# Design review: a nanobody against a Burkholderiaceae transposase

The target is a transposase from Burkholderiaceae, possibly a single domain of it.

Target sequence: MLFPPLRVRMKRKPVRGTLARYEERIVEVLGEARGQRVMIRSIHPDGIERQTAVKWVNLLPLDGQLF

Starting nanobody, numbered sequentially rather than by an antibody scheme: QVQLVESGGGPVEAGGSLRLSCAASGRTSSSLLMAWFRQAPGKEREFLSVLFWSSGSRSIADSVKGRFTMSRDPAKITVYLQMNGLKPEDTAVYYCAAFDASKPIRGPFLKGPYDWGQGTQVTVSS

This is the structural model for those sequences.
């Protein structure tokens, strides 16, 4: 691991009501989904909400990033 | 711009409790995130907790989990940080911050574009 910065990974599957980072957005975990996934909600400009299922290992905890 | 005013800091003995408040005003929206950070002398600012206003969804840093709890007042745009079992190591200036969840994060979450309060001092004596 010579060049990319290390990011702290989720230690456990996040439960409903957790906030996490997915790609470039903060997302809300809504609950479990099939295939080691969780349903997430993201807010987009003009109040547009999007919901999708993602692998929970692709979420990042918010407290694991440097200021 | 969101204006933020923290209150509730002060001196406290080790083992004691404090409740900090942060009131928000100005350009708020349904995508508002409110967060608590702290900064001890000579250290970098440390993330403590964040809450998504519209749903109450939240996360708290592992370092204070079990001792600190974030909550909100549903009647007004105010969040709280309940701090129990305080230790001298918790001595710091505590900051409230606001962020719009509809905006993409450019870089680490901890360096996001926040509106900040003035801070409130917490001093824990041994």
């Amino acid at each position: 691991m010579l060049f990319p910065p290390l990011r702290v990974r989720m230690k456990r599957k996040p439960v409903r009501g957790t906030l996490a980072r997915y790609e470039e957005r903060i997302v809300e975990v809504l609950g479990e989904a099939r295939g080691q996934r969780v349903m997430i909600r993201s807010i987009h400009p003009d109040g547009i909400e999007r919901q999708t299922a993602v692998k929970w290992v692709n979420l990042l905890p918010l407290d694991g990033q440097l200021f | 711009q969101v204006q933020l005013v923290e209150s509730g800091g002060g001196p406290v003995e080790a083992g004691g409790s404090l409740r900090l408040s942060c009131a928000a005003s100005g350009r708020t929206s349904s995508s508002l995130l409110m967060a608590w950070f702290r900064q001890a002398p000579g250290k970098e600012r440390e993330f403590l907790s964040v809450l998504f206003w519209s749903s109450g969804s939240r996360s708290i840093a592992d370092s204070v989990k079990g001792r600190f709890t974030m909550s909100r007042d549903p009647a007004k745009i105010t969040v709280y940080l309940q701090m129990n079992g305080l230790k001298p190591e918790d001595t710091a200036v505590y900051y409230c911050a606001a962020f719009d969840a509809s905006k993409p994060i450019r870089g680490p979450f901890l360096k996001g574009p926040y509106d900040w309060g003035q801070g409130t001092q917490v001093t824990v004596s041994s």

All structures and outcomes here are computed predictions, and none comes from an experiment.

## 1. S31V

S31V is strongly disfavored by the calculation, so the starting design remains the baseline. Ser31, in the binder's CDR1, rests against target Ile43. Valine is more hydrophobic yet finds no stable partner, and binder Val50 and Phe52 lose their contacts with target Leu19 and Ile43, respectively.

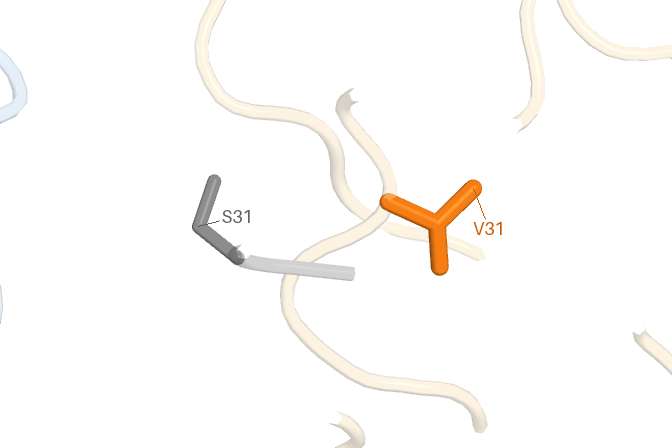
S31V, with the old binder laid onto the new pose, the old side chain gray and the new one orange; target residues, blue in close-ups, are too distant to draw here. Each close-up shows one of several predicted models, with close polar atoms joined by dashes; a bond that most other predictions lack is treated as absent in the text.

## 2. F52I, S57D, F109Y

Computed binding drops sharply with this mutant. In the baseline's CDR2, Phe52 covers target Leu19 and Ile43 and Ser57 hydrogen-bonds to target Glu28, while CDR3 Phe109 meets target Ile26. The mutant cannot be placed reliably. Repulsion between the new aspartate and Glu28 is plausible, but the three mutations cannot be separated.

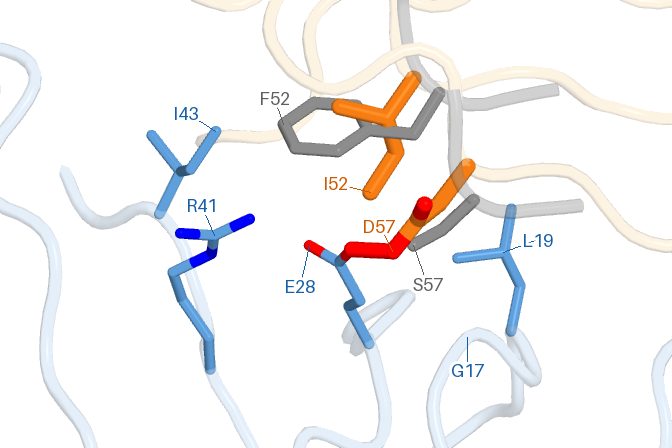
S57D and F52I with target Gly17, Leu19, Glu28, Arg41 and Ile43.

## 3. L33I, F52V, K111V

This mutant is far inferior by the score. CDR1 Ile33 keeps leucine's contact with target Ile26, and CDR3 position 111 has no lasting contact either way. Binder Val52 reaches target Leu19 but not Ile43, and the backbone hydrogen bond between binder Arg58 and target Gly17 disappears, suggesting a loosened CDR2.

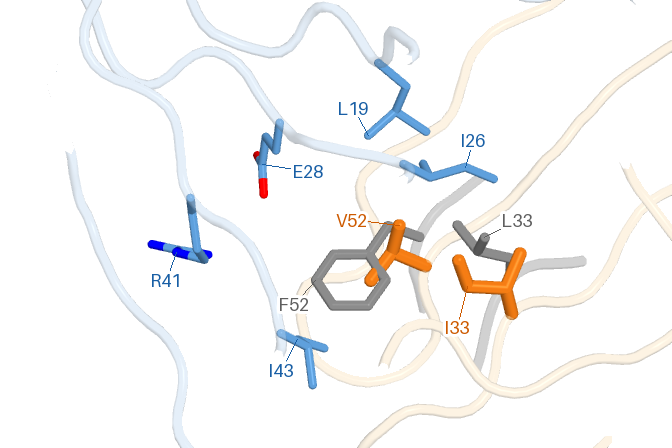
F52V and L33I with target Leu19, Ile26, Glu28, Arg41 and Ile43.

## 4. S31M, S57P, L110M

The modelled interaction gets much weaker. Proline at binder position 57 has no hydroxyl for target Glu28 and gives up all of serine's contacts, while binder Met31 only grazes target Arg41. The pose shifts: CDR3 Met110 engages target Leu66 and Phe67, but framework Phe47 leaves target Leu62 and Asp63. The new contacts apparently do not compensate.

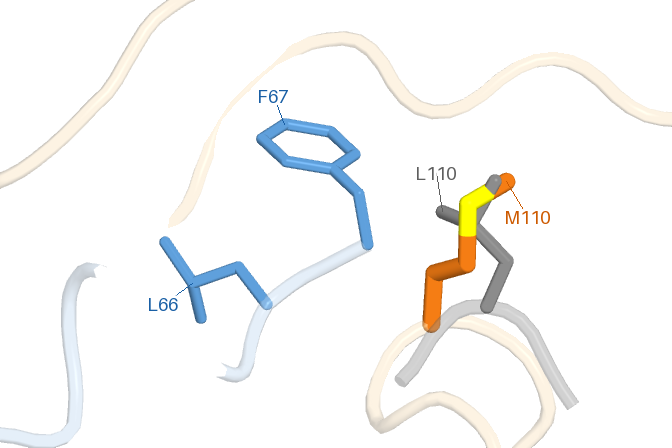
L110M beside target Leu66 and Phe67, with the old binder laid onto the new pose.

## 5. L110G

The calculation favors L110G, which becomes the baseline. CDR3 Leu110 lies against target Gln65, whereas glycine makes no lasting contact. Instead, binder Arg106 gains a hydrogen bond to the Gln65 backbone. Removing the side chain may give the loop the room or flexibility to settle differently.

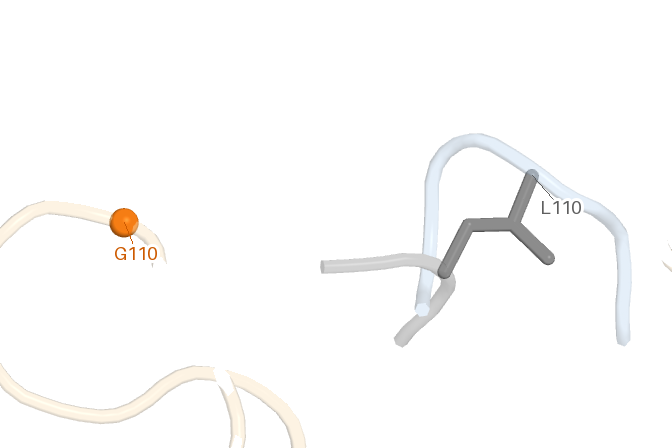
L110G, with the old binder laid onto the new pose and no target residue near enough to draw.

## 6. S57R, S59V

Computed binding falls far below the new baseline, and no dependable pose emerges. Both CDR2 serines form hydrogen bonds in the baseline, Ser57 to target Glu28 and Ser59 to the backbone of target Leu19. Arginine complements glutamate in charge but may be too bulky here, and valine lacks a hydroxyl. Either could be responsible.

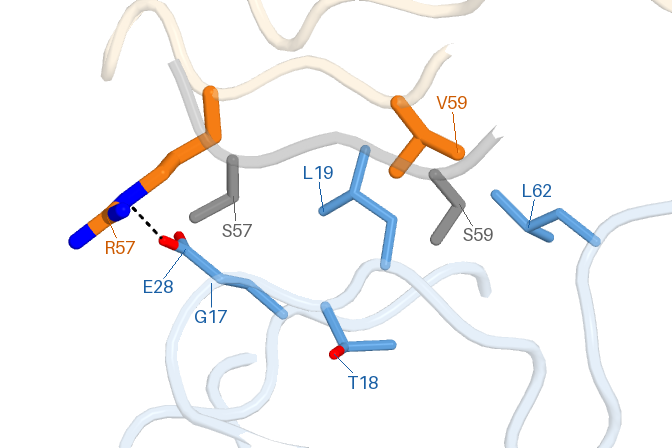
S57R and S59V with target Gly17, Thr18, Leu19, Glu28 and Leu62.

## 7. F109R

F109R leaves computed binding essentially unchanged, and the baseline stands. In this baseline, CDR3 Phe109 has no persistent target contact, and arginine gains none. Tolerance of such different chemistry suggests that the side chain contributes little to the interface.

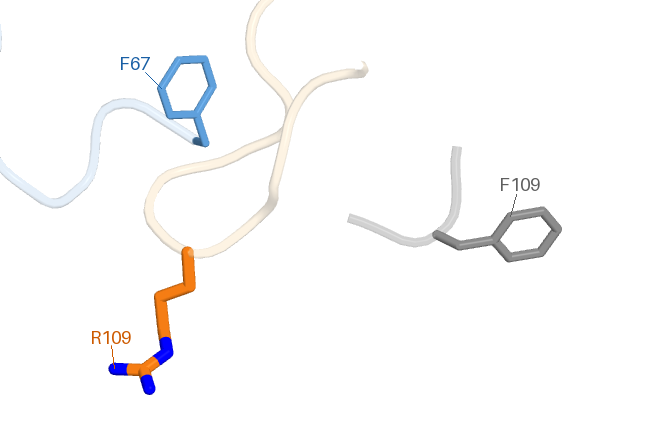
F109R near target Phe67, with the old binder laid onto the new pose.

## 8. F52V

On its own, F52V is heavily disfavored by the calculation. Binder Phe52 spans target Leu19, Glu28, Arg41 and Ile43, and valine retains only Leu19. Binder Arg58 and Ser59 also lose their hydrogen bonds to the target backbone. Valine seems too short to bridge this patch, which could also account for mutant 3.

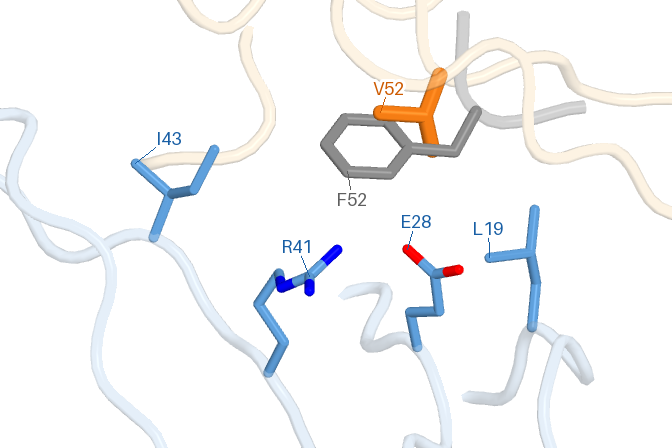
F52V with target Leu19, Glu28, Arg41 and Ile43.

## 9. S31D, L33V, S55N

The modelled interaction weakens greatly. In the baseline, binder Ser31 brushes target Ile43, binder Leu33 sits on target Ile26, and CDR2 Ser55 hydrogen-bonds to target Glu28. The mutant has no trustworthy pose, so contacts cannot show whether the added charge, the shorter hydrophobic group or the larger amide matters most.

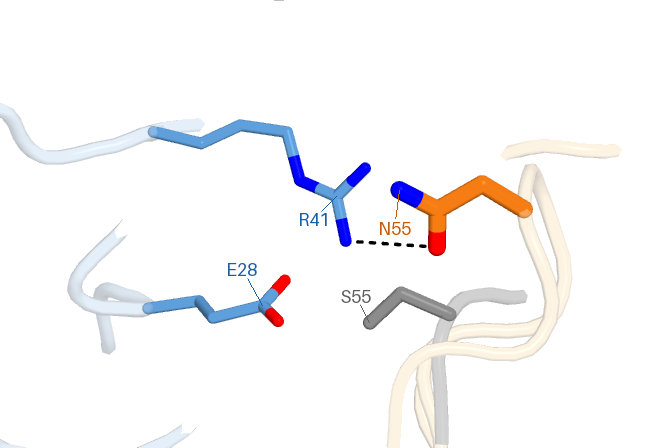
S55N with target Glu28 and Arg41.

## 10. F52L, F109R, K111T

This mutant is superior by the score, and all three mutations join L110G in the baseline. Binder Leu52 keeps both hydrophobic partners, target Leu19 and Ile43, while dropping phenylalanine's contacts with target Glu28 and Arg41. Binder Ser59 trades its hydrogen bond to Leu19 for contact with target Leu62, and binder Leu33 leaves target Ile26.

CDR3 positions 109 and 111 still have no stable target partner. Since F109R alone is neutral, F52L is an attractive explanation, but K111T or a combined effect cannot be excluded.

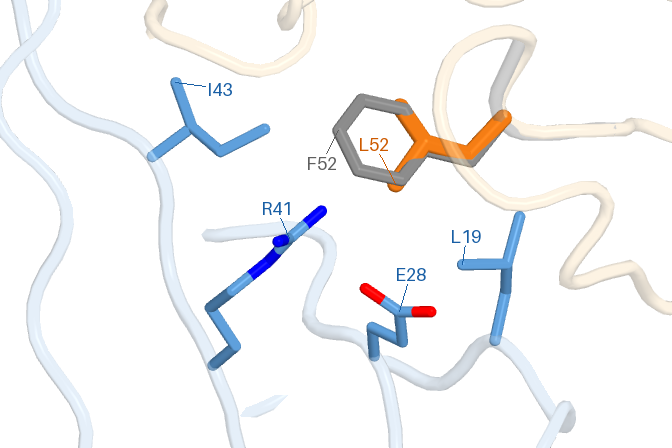
F52L with target Leu19, Glu28, Arg41 and Ile43.

## 11. S31V

Computed binding goes down with S31V, though less steeply than in mutant 1. Serine and valine both touch target Ile43, so the local contact does not explain the loss. Elsewhere, binder Lys65 approaches target Arg12, a pairing of positive charges that may contribute.

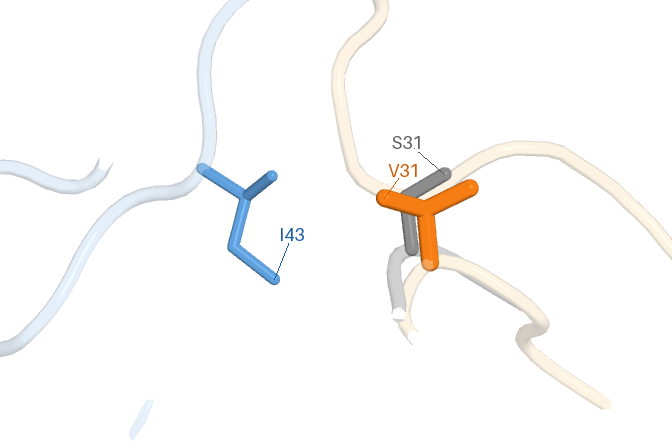
S31V with target Ile43.

## 12. R58P

R58P is markedly inferior by the score. CDR2 Arg58 pairs its backbone with those of target Gly17 and Leu19, as neighboring β-strands do. Proline lacks the amide hydrogen needed for full pairing and only skims Gly17. Binder Ser57 also loses its hydrogen bond to target Glu28, so the disturbance appears to spread along the loop.

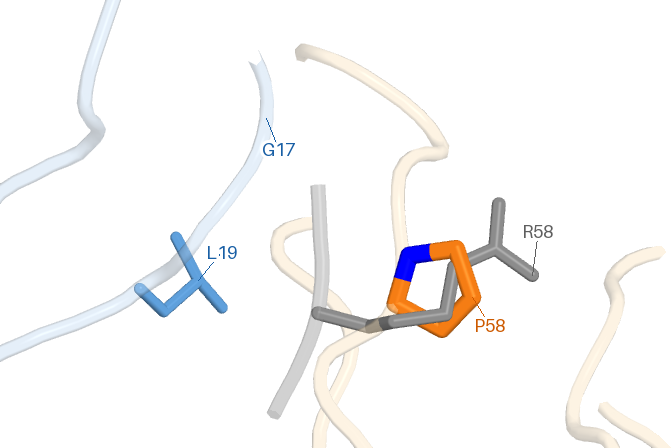
R58P with target Gly17 and Leu19.

## 13. S55N, S57Q

The calculation disfavors this pair. Binder Asn55 preserves the hydrogen bond to target Glu28, but binder Gln57 loses serine's hold on Glu28 and Leu19, keeping only target Gly17. The backbone pairing of binder Arg58 goes too. The longer side chains may hold CDR2 away from the target strand.

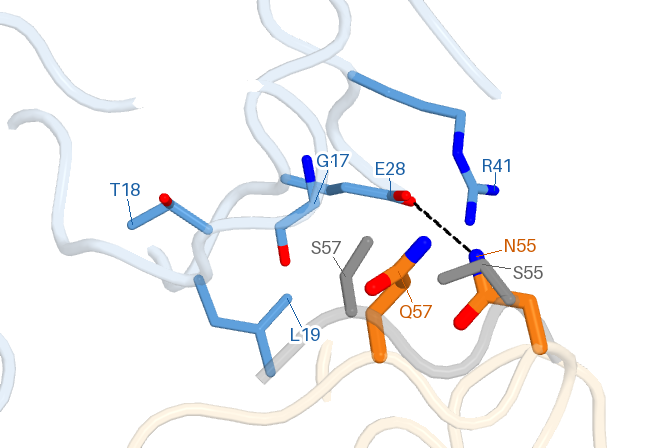
S57Q and S55N with target Gly17, Thr18, Leu19, Glu28 and Arg41.

## 14. R58P, S102A, I105P

Computed binding declines steeply. Binder Pro58 again loses the strand pairing. In CDR3, Ala102 still meets target Ile43, His44 and Pro45 but lacks the backbone hydrogen bond to target Arg25, and Pro105 forfeits isoleucine's backbone bond to target Glu24. R58P is very costly by itself, so the effect of the CDR3 mutations remains uncertain.

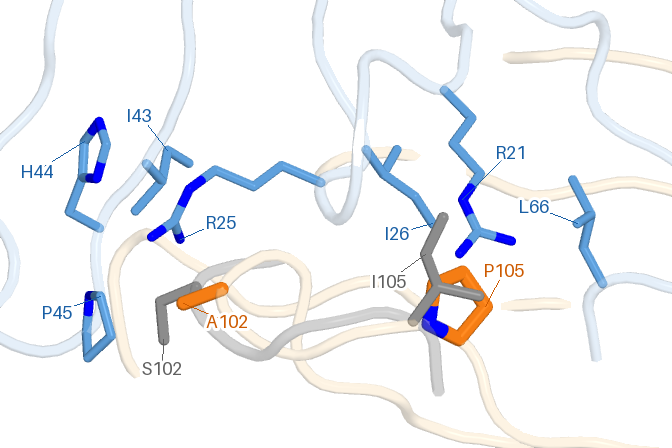
S102A and I105P with target Arg21, Arg25, Ile26, Ile43, His44, Pro45 and Leu66.

## 15. L52Q, S57N

The modelled interaction becomes far weaker. Polar Gln52 on the binder retains target Leu19 but loses Ile43. Binder Asn57 hydrogen-bonds to target Glu28 and the Gly17 backbone, yet the pose moves, breaking binder Ser55's bond to Glu28 and binder Arg58's backbone pairing. A locally well-connected residue can thus accompany a poorer overall fit.

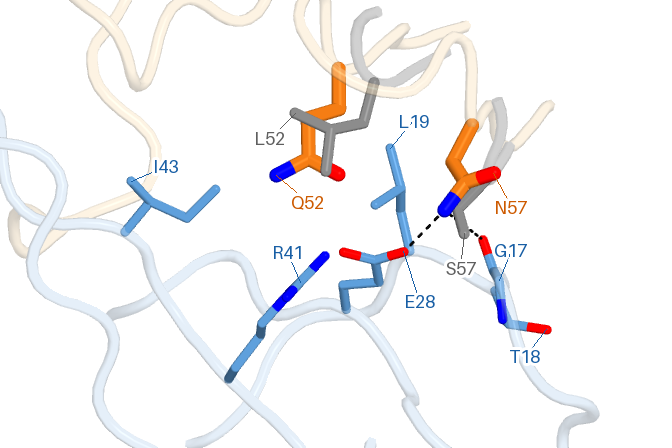
S57N and L52Q with target Gly17, Thr18, Leu19, Glu28, Arg41 and Ile43.

## 16. S31D, S55A

This mutant is inferior by the score, and by a wide margin. Binder Asp31 keeps the contact with target Ile43 but puts a charge beside that hydrophobic group. Binder Ala55 cannot replace serine's hydrogen bond and only lightly touches target Glu28 and Arg41. Both are plausible costs, and neither is isolated.

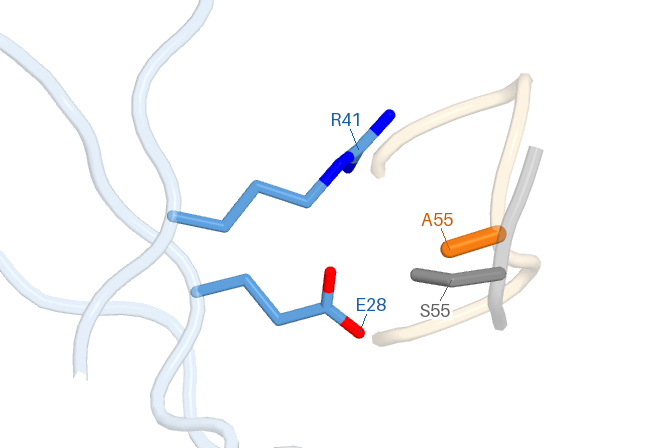
S55A with target Glu28 and Arg41.

## 17. S55D

The calculation strongly disfavors S55D. Binder Ser55 can donate a hydrogen bond to target Glu28, whereas aspartate sets a second negative charge next to it. Asp55 does form a salt bridge with target Arg41, but this apparently cannot offset the repulsion and the lost bond.

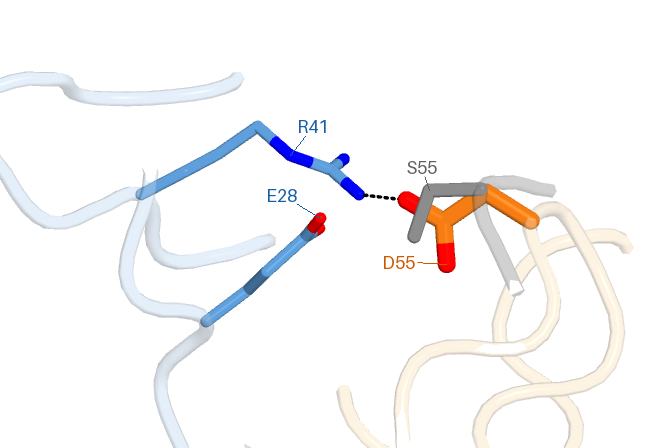
S55D with target Glu28 and Arg41.

## 18. R58T, F99L

Computed binding goes up, and both mutations enter the baseline. Binder Thr58 keeps the backbone pairing with target Gly17 and Leu19, and threonine's preference for β-strands may support it. CDR3 Leu99 retains phenylalanine's contact with target Phe67 but not with Ile26. No new contact explains the gain, and neither mutation can take sole credit.

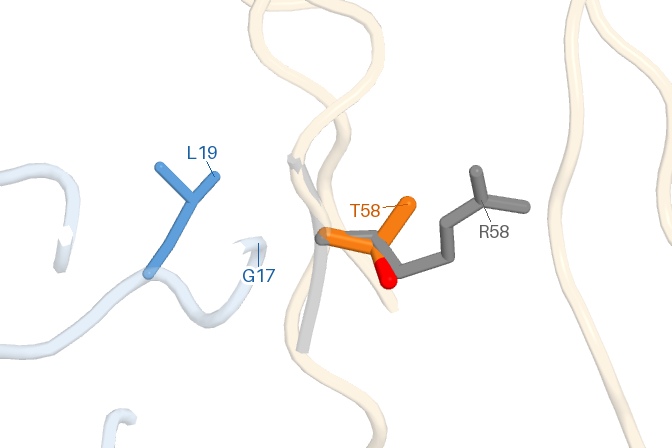
R58T with target Gly17 and Leu19.

## The final design

Mutant 18 is the best design overall. It carries F52L, R58T, F99L, F109R, L110G and K111T, is far superior to the start by the score, and has a confidently predicted interface.

Final sequence: QVQLVESGGGPVEAGGSLRLSCAASGRTSSSLLMAWFRQAPGKEREFLSVLLWSSGSTSIADSVKGRFTMSRDPAKITVYLQMNGLKPEDTAVYYCAALDASKPIRGPRGTGPYDWGQGTQVTVSS

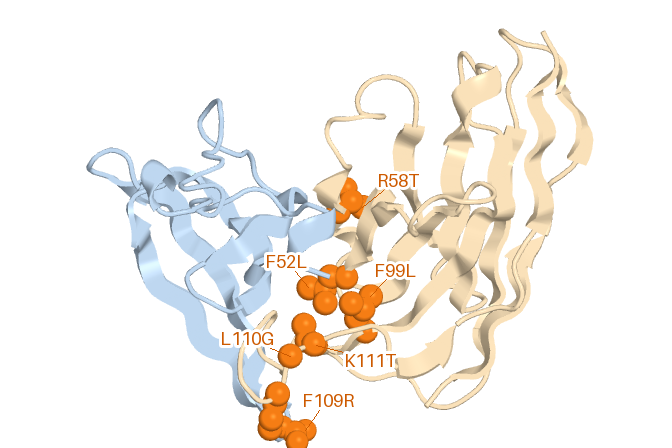
The final complex, with the target pale blue, the binder pale orange and the side chains that differ from the start as orange spheres.

## What this target wants from a binder

The predictions favor a CDR2 that lies along target Gly17 and Leu19, paired through the backbone of binder position 58. Threonine and arginine both allow this pairing. They also favor serines at binder positions 55 and 57, small hydrogen-bond donors facing target Glu28. Every mutant replacing either serine is disfavored, although only S55D is tested alone.

Binder position 52 does best with a hydrophobic side chain long enough to span target Leu19 and Ile43, as leucine and phenylalanine are. Nearby, at binder position 31, serine is preferred to valine on both baselines tested.

In the final model, CDR3 Ser102 and Ile105 make backbone hydrogen bonds to target Arg25 and Glu24, respectively, and binder Leu33 and Ile105 cover target Ile26. Binder Phe37, Phe47 and Leu99 gather around target Phe67, while framework Asp62 forms a salt bridge with target Lys11. These contacts seem worth preserving, though none is tested individually. Binder positions 109 to 111 make no lasting contact and accept substantial changes, with glycine favored over leucine at 110.

On the binder, the predictions argue most clearly against proline at 58, valine at 31 or 52, and a negative charge at 55. More tentatively, they discourage anything larger than serine at 57.